# Nanobody replacements against a LexA family regulator

The nanobody covers a largely helical surface of the LexA family transcriptional regulator from Escherichia coli. Nonpolar side chains lie there among charged ones, beside a short glycine-tyrosine-arginine loop and the target's C-terminal tail.

Target sequence: MTTLTQCQQQVLDMLISYQKERGFPPTNQEVATMLGYRSVNAAVEHLRALEKKGVITIKRGVARGITLHTAVPDDDRDGAGLTRSLM

Starting nanobody: QVQLQESGGGLVQAGGSLRLSCAVSGSEWIFGRMDWYRQAPGKQRELVASLYMIDDTDYADSVKGRFTITRDNAKNTVYLQMNSLKPEDTAVYYCHAAITHIGYPLKIKDYWGQGTQVTVSS

Backbone model:
């Protein structure tokens, strides 16, 4: 079941926003910084909770190893695209 | 420029309550953290409370259960509700913001208010 708490939804929205802005996922330290935490451990706990819910995967030992399983919108504004691959 | 303006300090009897406000101007707070610090005469400035982007909070042990940090996004204001005040809570209270700007690399900017005096009498 993919019901997220309000806190979990806010973290996921931040990941989506970062990836939309930058084109790649944040590092764990960048997540901590954007959430305002002084320690990466608090950010990792939130990310693991999202992974347990199945909305992300975290590849171990990879600096930018977060993969979003929710679609990151990819609007084609050039024409009448029929179906878009998710990024 | 981001500016922080504290208000709500004053003189209060022990056991009383005050609410401090920190109005944020010059930018909306989107990412980062808001804090309250305090500094009593002759002591180092100490962290009192933190409010994170996701509304998670932390408190110094000396104020847990008595102080509450909240925010009102419509007013771009952070509050510190202080209940059951004690003489040892007497200090200048400072609002602090650690604001994160998305860029490459990420940048953190620290902002401080001017402080507001809280005096708790016996």
């Amino acid at each position: 079941m993919t019901t997220l708490t309000q806190c979990q939804q806010q973290v996921l929205d931040m990941l989506i926003s970062y990836q939309k802005e930058r084109g790649f996922p944040p590092t764990n330290q960048e997540v901590a910084t954007m959430l305002g935490y002084r320690s990466v451990n608090a950010a990792v706990e939130h990310l693991r909770a999202l992974e347990k819910k199945g909305v992300i995967t975290i590849k171990r030992g990879v600096a930018r190893g977060i993969t979003l399983h929710t679609a990151v919108p990819d609007d084609d504004r050039d024409g009448a695209g029929l179906t878009r691959s998710l990024m | 420029q981001v500016q922080l303006q504290e208000s709500g300090g004053g003189l209060v009897q022990a056991g009383g309550s005050l609410r401090l406000s920190c109005a944020v101007s010059g930018s909306e707070w989107i990412f980062g953290r808001m804090d309250w610090y305090r500094q009593a005469p002759g002591k180092q400035r100490e962290l009192v409370a933190s409010l994170y982007m996701i509304d998670d909070t932390d408190y110094a042990d000396s104020v847990k259960g008595r102080f509450t940090i909240t925010r009102d996004n419509a007013k771009n204001t952070v509050y510190l509700q202080m209940n059951s005040l004690k003489p040892e809570d007497t200090a200048v209270y400072y609002c602090h913001a650690a604001i994160t700007h998305i860029g490459y690399p990420l940048k953190i900017k620290d902002y401080w208010g001017q402080g507001t005096q809280v005096t708790v009498s016996s």

All structures and binding outcomes here are computed, not measured. Each step is compared with the parent sequence, meaning the best design so far. Residues are numbered sequentially along each chain, not by an antibody scheme. Replacements are always in the binder, whose binding loops are CDR1, CDR2 and CDR3.

1. What does Arg33→Thr + Ile102→Arg, in CDR1 and CDR3, do? The variant ranks worse. In the parent sequence, binder Arg33 hydrogen-bonds to the backbone of target Gly36, while Ile102 rests against target Glu21 and Met34. The variant cannot be placed reliably, so its contacts are unknown, and either replacement could be responsible.

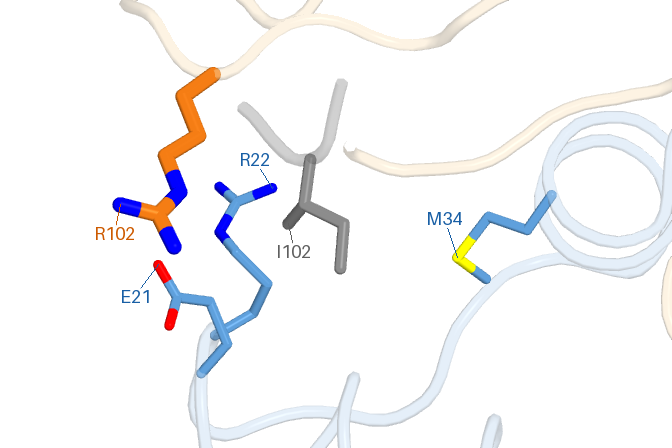
Ile102→Arg, with the variant laid onto the earlier pose, shows the old side chain in gray, the new in orange, and target Glu21, Arg22 and Met34 in blue. Each close-up shows one of several predicted models, with close polar atoms joined by dashes; the discussion ignores those that don't recur across predictions.

2. How does Thr100→Phe in CDR3 fare? Predicted affinity is lower. The threonine lies against target Thr33 and Met34 and hydrogen-bonds to the former's backbone. No dependable pose emerges for phenylalanine, which lacks the hydroxyl for that bond and may be too bulky here.

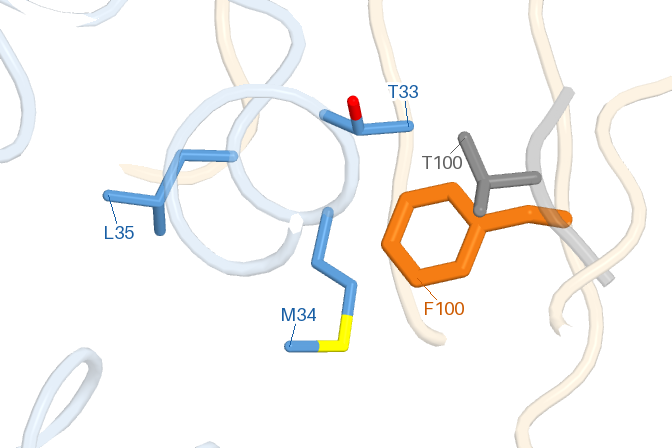
Thr100→Phe is shown with target Thr33, Met34 and Leu35.

3. What follows from Ile54→Ala in CDR2? The ranking is about the same, and the parent sequence stays. Isoleucine touches target Cys7, Gln10, Val11, Tyr37 and His46, whereas alanine reaches only His46. The extra nonpolar packing apparently contributes little, a reminder that a well-surrounded side chain need not be essential.

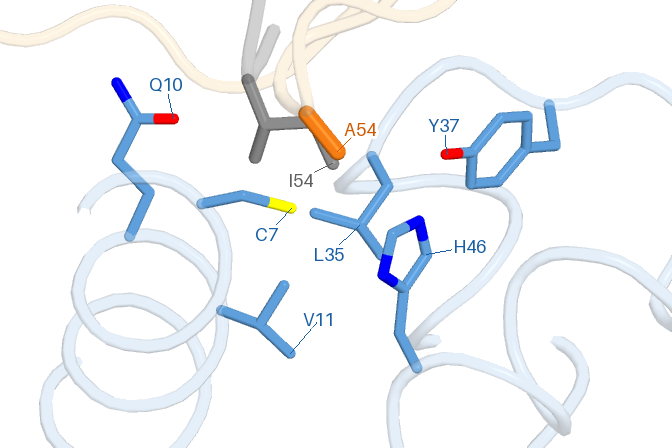
Ile54→Ala appears among target Cys7, Gln10, Val11, Tyr37 and His46.

4. How does the calculation treat Gly32→Ile in CDR1? It is disfavored. The glycine forms a backbone-to-backbone hydrogen bond with target Met34, bringing the chains close together. A branched side chain plausibly obstructs that approach, although the variant's placement is too uncertain to show it.

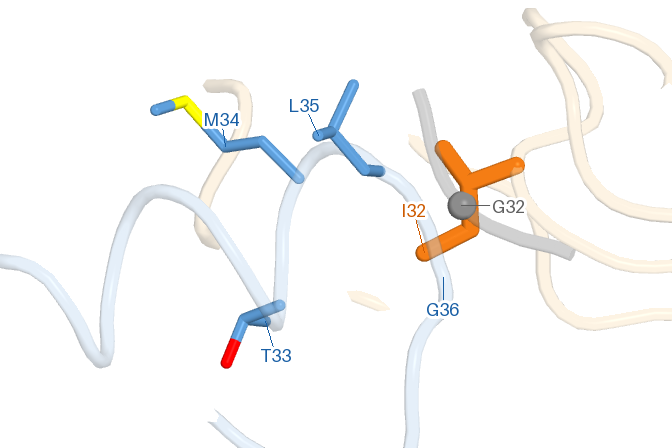
Gly32→Ile is drawn beside target Thr33, Met34, Leu35 and Gly36.

5. What is the effect of Ile30→Val in CDR1? The predicted effect is positive, and Val30 is carried forward. Isoleucine has no steady contact with the target, and the smaller valine only grazes target Leu86 in the tail. So faint a contact does not explain the gain.

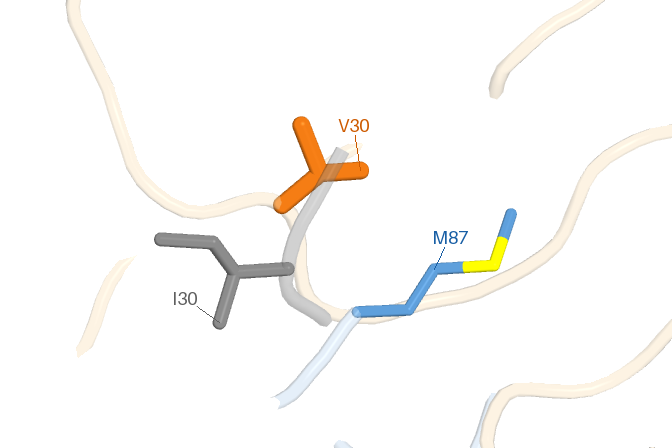
Ile30→Val is shown with target Met87.

6. Where does Tyr52→Lys in CDR2 rank? It ranks far worse. The tyrosine lies against target Gly36 and Tyr37 and hydrogen-bonds to target Arg38. The variant has no trustworthy pose, but exchanging a flat ring for a flexible, positive chain probably sacrifices packing and invites repulsion from that arginine.

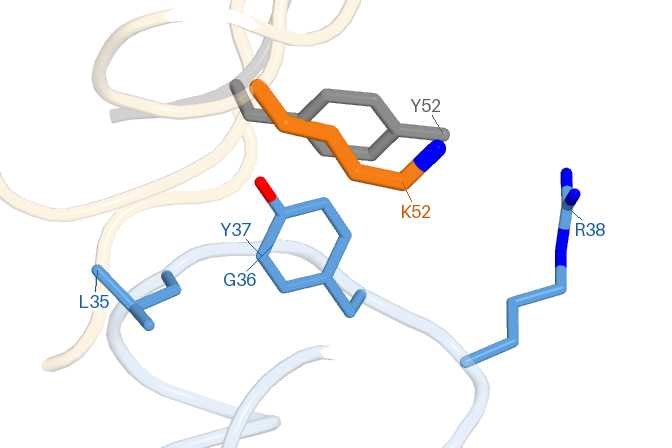
Tyr52→Lys appears with target Leu35, Gly36, Tyr37 and Arg38.

7. What happens with Ser50→Trp + Ile54→Leu, both in CDR2? The variant is expected to be a much weaker binder. Ser50 hydrogen-bonds to target Arg38, and Ile54 meets target Gln10, Val11 and His46; the new contacts cannot be assigned. Since position 54 tolerates alanine, the bulky tryptophan is the likelier cause, but it is not tested alone.

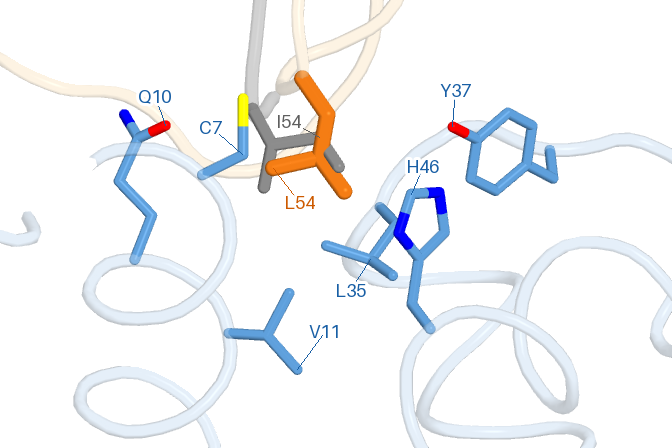
Ile54→Leu is drawn among target Cys7, Gln10, Val11, Tyr37 and His46.

8. How does Phe31→Leu + Arg33→Asn in CDR1 compare with the parent sequence? Predicted affinity is far lower. Phe31 nestles against target Met14 and Met34, good partners for an aromatic ring, while binder Arg33 lies along target Gly36 and Arg38. Smaller side chains may fail to reach these surfaces, though no reliable pose is found and their effects cannot be separated.

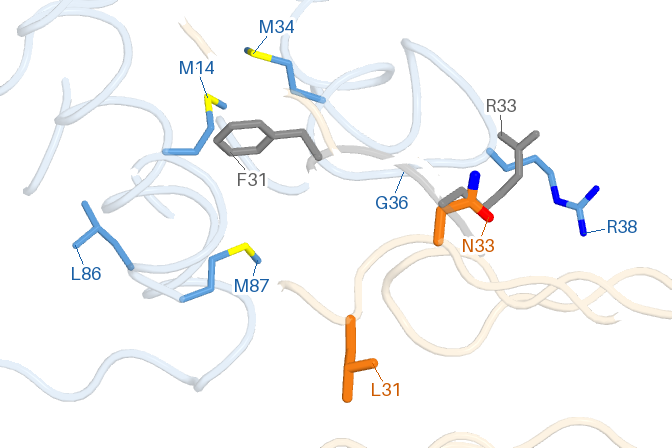
Phe31→Leu + Arg33→Asn is shown with target Met14, Met34, Gly36 and Arg38.

9. What comes of Tyr104→Asn in CDR3? The calculation favors it, and Asn104 joins the parent sequence. Tyrosine leans on target Arg22, which asparagine only brushes. Meanwhile the backbone of Ile102 hydrogen-bonds to that arginine in place of a packing contact, and Asp55 gains hydrogen bonds to target Gln6 and Gln10. These may outweigh the packing that Thr100 and Leu106 lose against target Thr33.

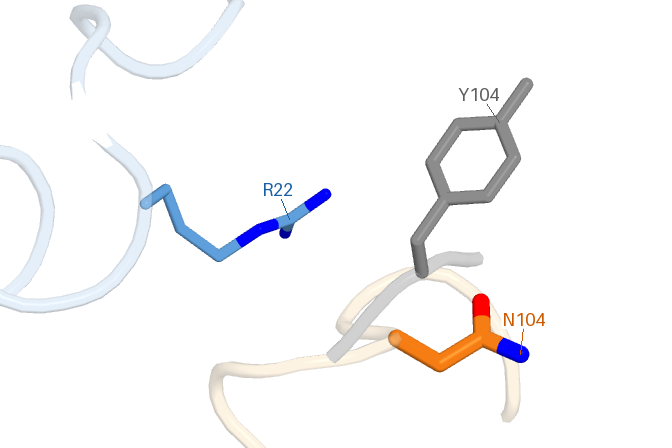
Tyr104→Asn appears beside target Arg22.

10. What does Gly32→Gln do in CDR1? The predicted effect is strongly negative. Glutamine presses against target Met34, Leu35 and Gly36, but the glycine's backbone bond disappears and the binder shifts. Met53 loses its backbone bond to target Leu35, and Phe31 leaves target Met34. New packing by Ile54 and Leu106 seems a poor exchange for the close backbone fit.

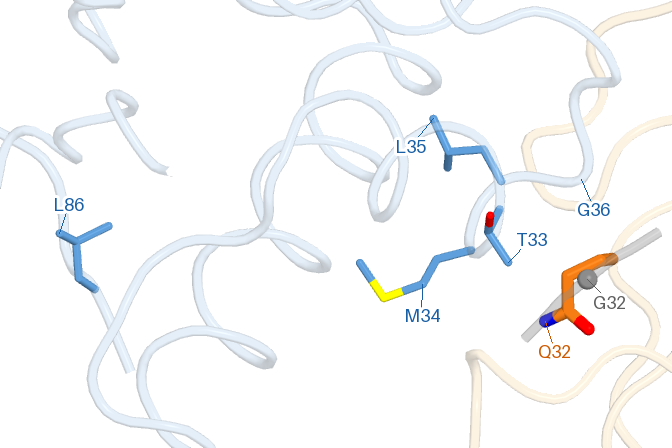
Gly32→Gln is drawn with target Thr33, Met34, Leu35, Gly36 and Leu86.

11. How is Arg33→Lys in CDR1 judged? It is heavily disfavored by the calculation. Arginine hydrogen-bonds to the backbone of target Gly36 and lies against target Arg38 despite their like charges. Lysine keeps the charge yet yields no settled pose, suggesting that the flat, hydrogen-bonding guanidinium group is what matters.

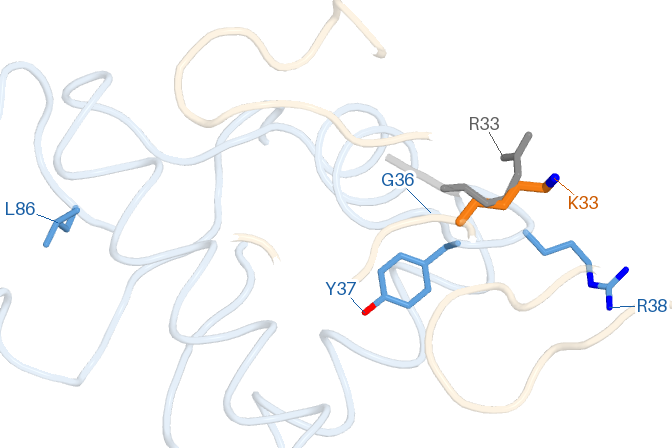
Arg33→Lys is shown with target Gly36, Tyr37, Arg38 and Leu86.

12. Where does Ile102→Leu in CDR3 leave the design? Predicted affinity is essentially unchanged, and Ile102 stays. Leucine keeps the packing against target Tyr18, Glu21 and Met34, along with the backbone hydrogen bond to target Arg22. This patch seems indifferent to where a nonpolar side chain of this size branches.

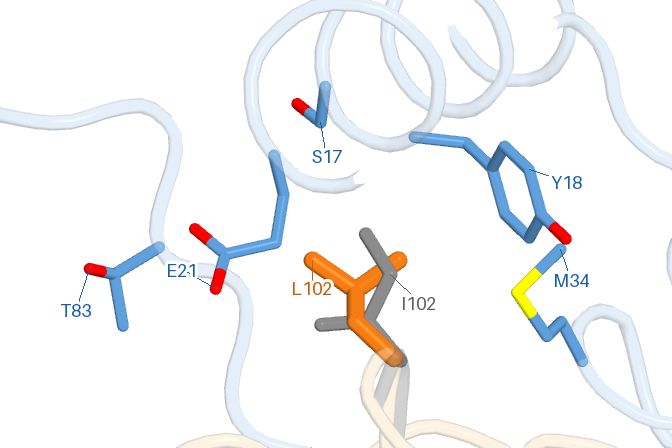
Ile102→Leu appears among target Ser17, Tyr18, Glu21 and Met34.

13. What about Ile102→Gln at the same position? A much weaker binder is expected. Glutamine holds no lasting contact with the target, giving up both the isoleucine's packing and its backbone bond to target Arg22. Read alongside leucine, this suggests that the site needs nonpolar character as well as suitable size.

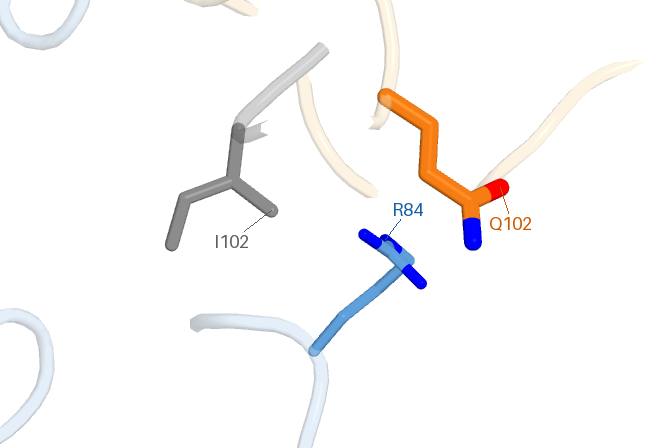
Ile102→Gln is shown with target Arg84, the old binder laid onto the new pose.

14. How does Val30→Tyr + Tyr52→His, in CDR1 and CDR2, fare? It ranks worse. Tyr30 only skims target Thr83, Leu86 and Met87. His52 still lies against target Gly36 and Tyr37, but hydrogen-bonds to the Gly36 backbone instead of target Arg38. Asp55 also loses hydrogen bonds to target Gln6 and Gln10. These losses may explain the drop, which cannot be assigned to either replacement.

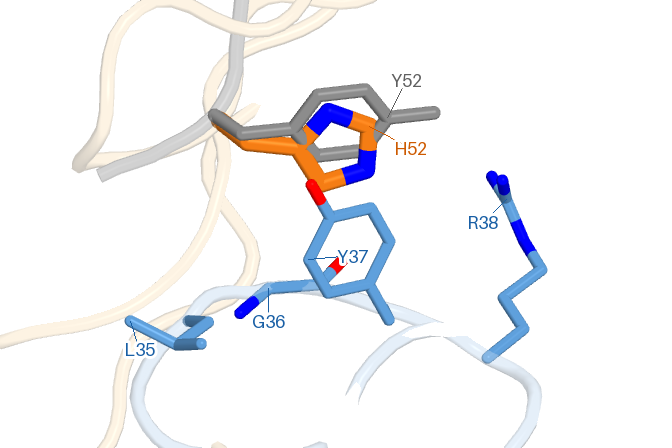
Tyr52→His is drawn beside target Leu35, Gly36, Tyr37 and Arg38.

15. What results from Arg33→Gln in CDR1? Predicted affinity is much lower. Glutamine removes the positive charge near target Arg38, yet the complex can no longer be modelled with confidence. As with lysine, the inference is that arginine's packing and its bond to target Gly36 are hard to reproduce, and worth more than any repulsion costs.

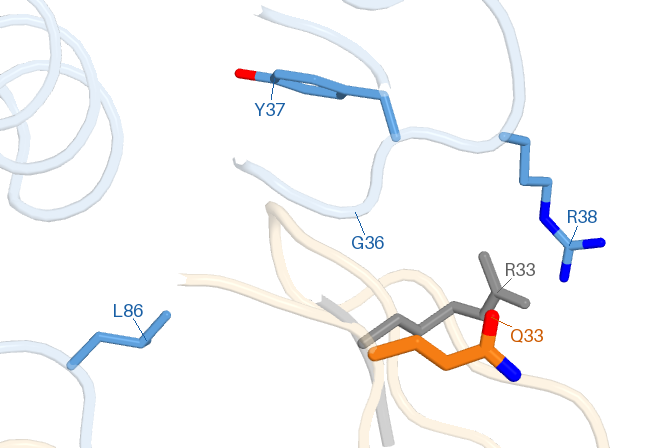
Arg33→Gln appears with target Gly36, Tyr37, Arg38 and Leu86.

16. What does Trp29→Phe + Ile54→Thr, in CDR1 and CDR2, bring? The pair ranks better, and both are carried forward. Where tryptophan scarcely reaches target Met87, phenylalanine settles against target Gly81, Thr83 and Ser85. Thr54 leaves target Gln10 and Val11, keeps His46, and meets Cys7, Leu35 and Tyr37, hydrogen-bonding to the last. Either new fit could account for the gain, which comes despite Asp55 losing its bonds to target Gln6 and Gln10.

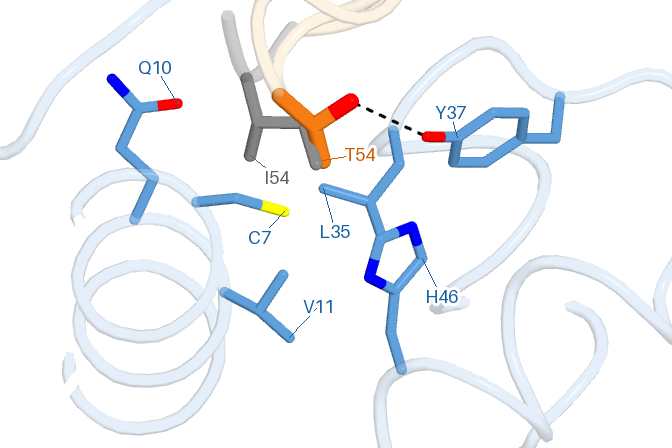
Ile54→Thr is shown among target Cys7, Gln10, Val11, Leu35, Tyr37 and His46.

17. How does Tyr52→Val + Asp55→Ser in CDR2 turn out? The calculation strongly disfavors it. Valine still touches target Gly36 and Tyr37, but neutral serine forfeits the aspartate's salt bridge to target Arg84. The binder shifts, breaking the Gly32 backbone bond to target Met34 and the Asp35 salt bridge to target Arg38. New packing by Phe31 and Met53 apparently fails to compensate, and either replacement could drive the shift.

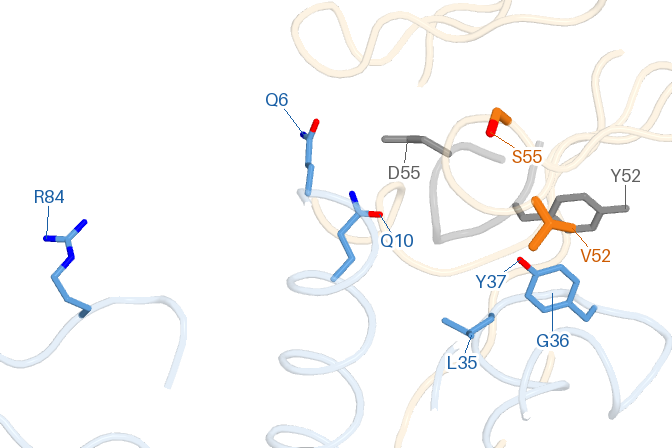
Tyr52→Val + Asp55→Ser is drawn with target Gln6, Gln10, Gly36, Tyr37 and Arg84.

The best design overall comes from step 16 and carries Trp29→Phe + Ile30→Val + Ile54→Thr + Tyr104→Asn. It ranks far better than the start, and its interface is predicted with confidence.

Final nanobody: QVQLQESGGGLVQAGGSLRLSCAVSGSEFVFGRMDWYRQAPGKQRELVASLYMTDDTDYADSVKGRFTITRDNAKNTVYLQMNSLKPEDTAVYYCHAAITHIGNPLKIKDYWGQGTQVTVSS

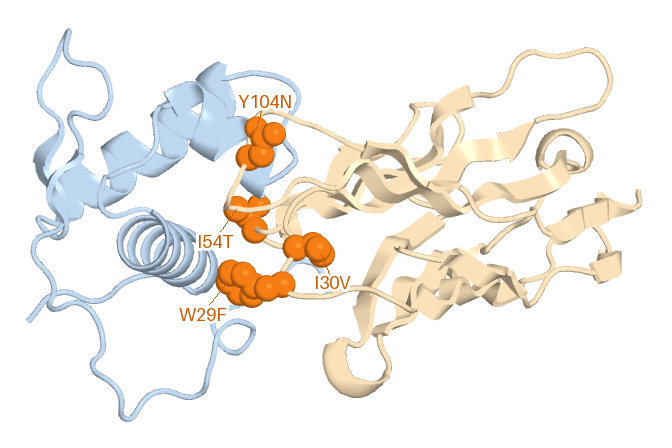
The whole final complex has the target in pale blue and the binder in pale orange, with side chains that differ from the start as orange spheres.

The predictions favor a binder that fits closely along target residues Met34 to Arg38. Binder Gly32 and Met53 pair with the backbone there, Arg33 and the Tyr52 ring cover the loop, and Asp35 offers a negative charge to target Arg38. Nonpolar side chains cover the adjoining helices: Phe31 on target Met14 and Met34, and isoleucine or leucine at position 102 on target Tyr18, Glu21 and Met34.

The edges allow more variety. The calculation prefers valine to isoleucine at binder position 30 and asparagine to tyrosine at 104, and accepts a small side chain at 54. Phe29 and Thr54 are favored as a pair. In the final model, Phe29, the Val30 backbone and Asp55 help hold the target's tail.

The predictions argue against adding bulk at binder positions 32 or 100, exchanging Arg33 even for lysine, and placing lysine at 52 or glutamine at 102. Leucine at 31, tryptophan at 50, histidine or valine at 52 and serine at 55 are also suspect, though each is disfavored only in combination with another replacement.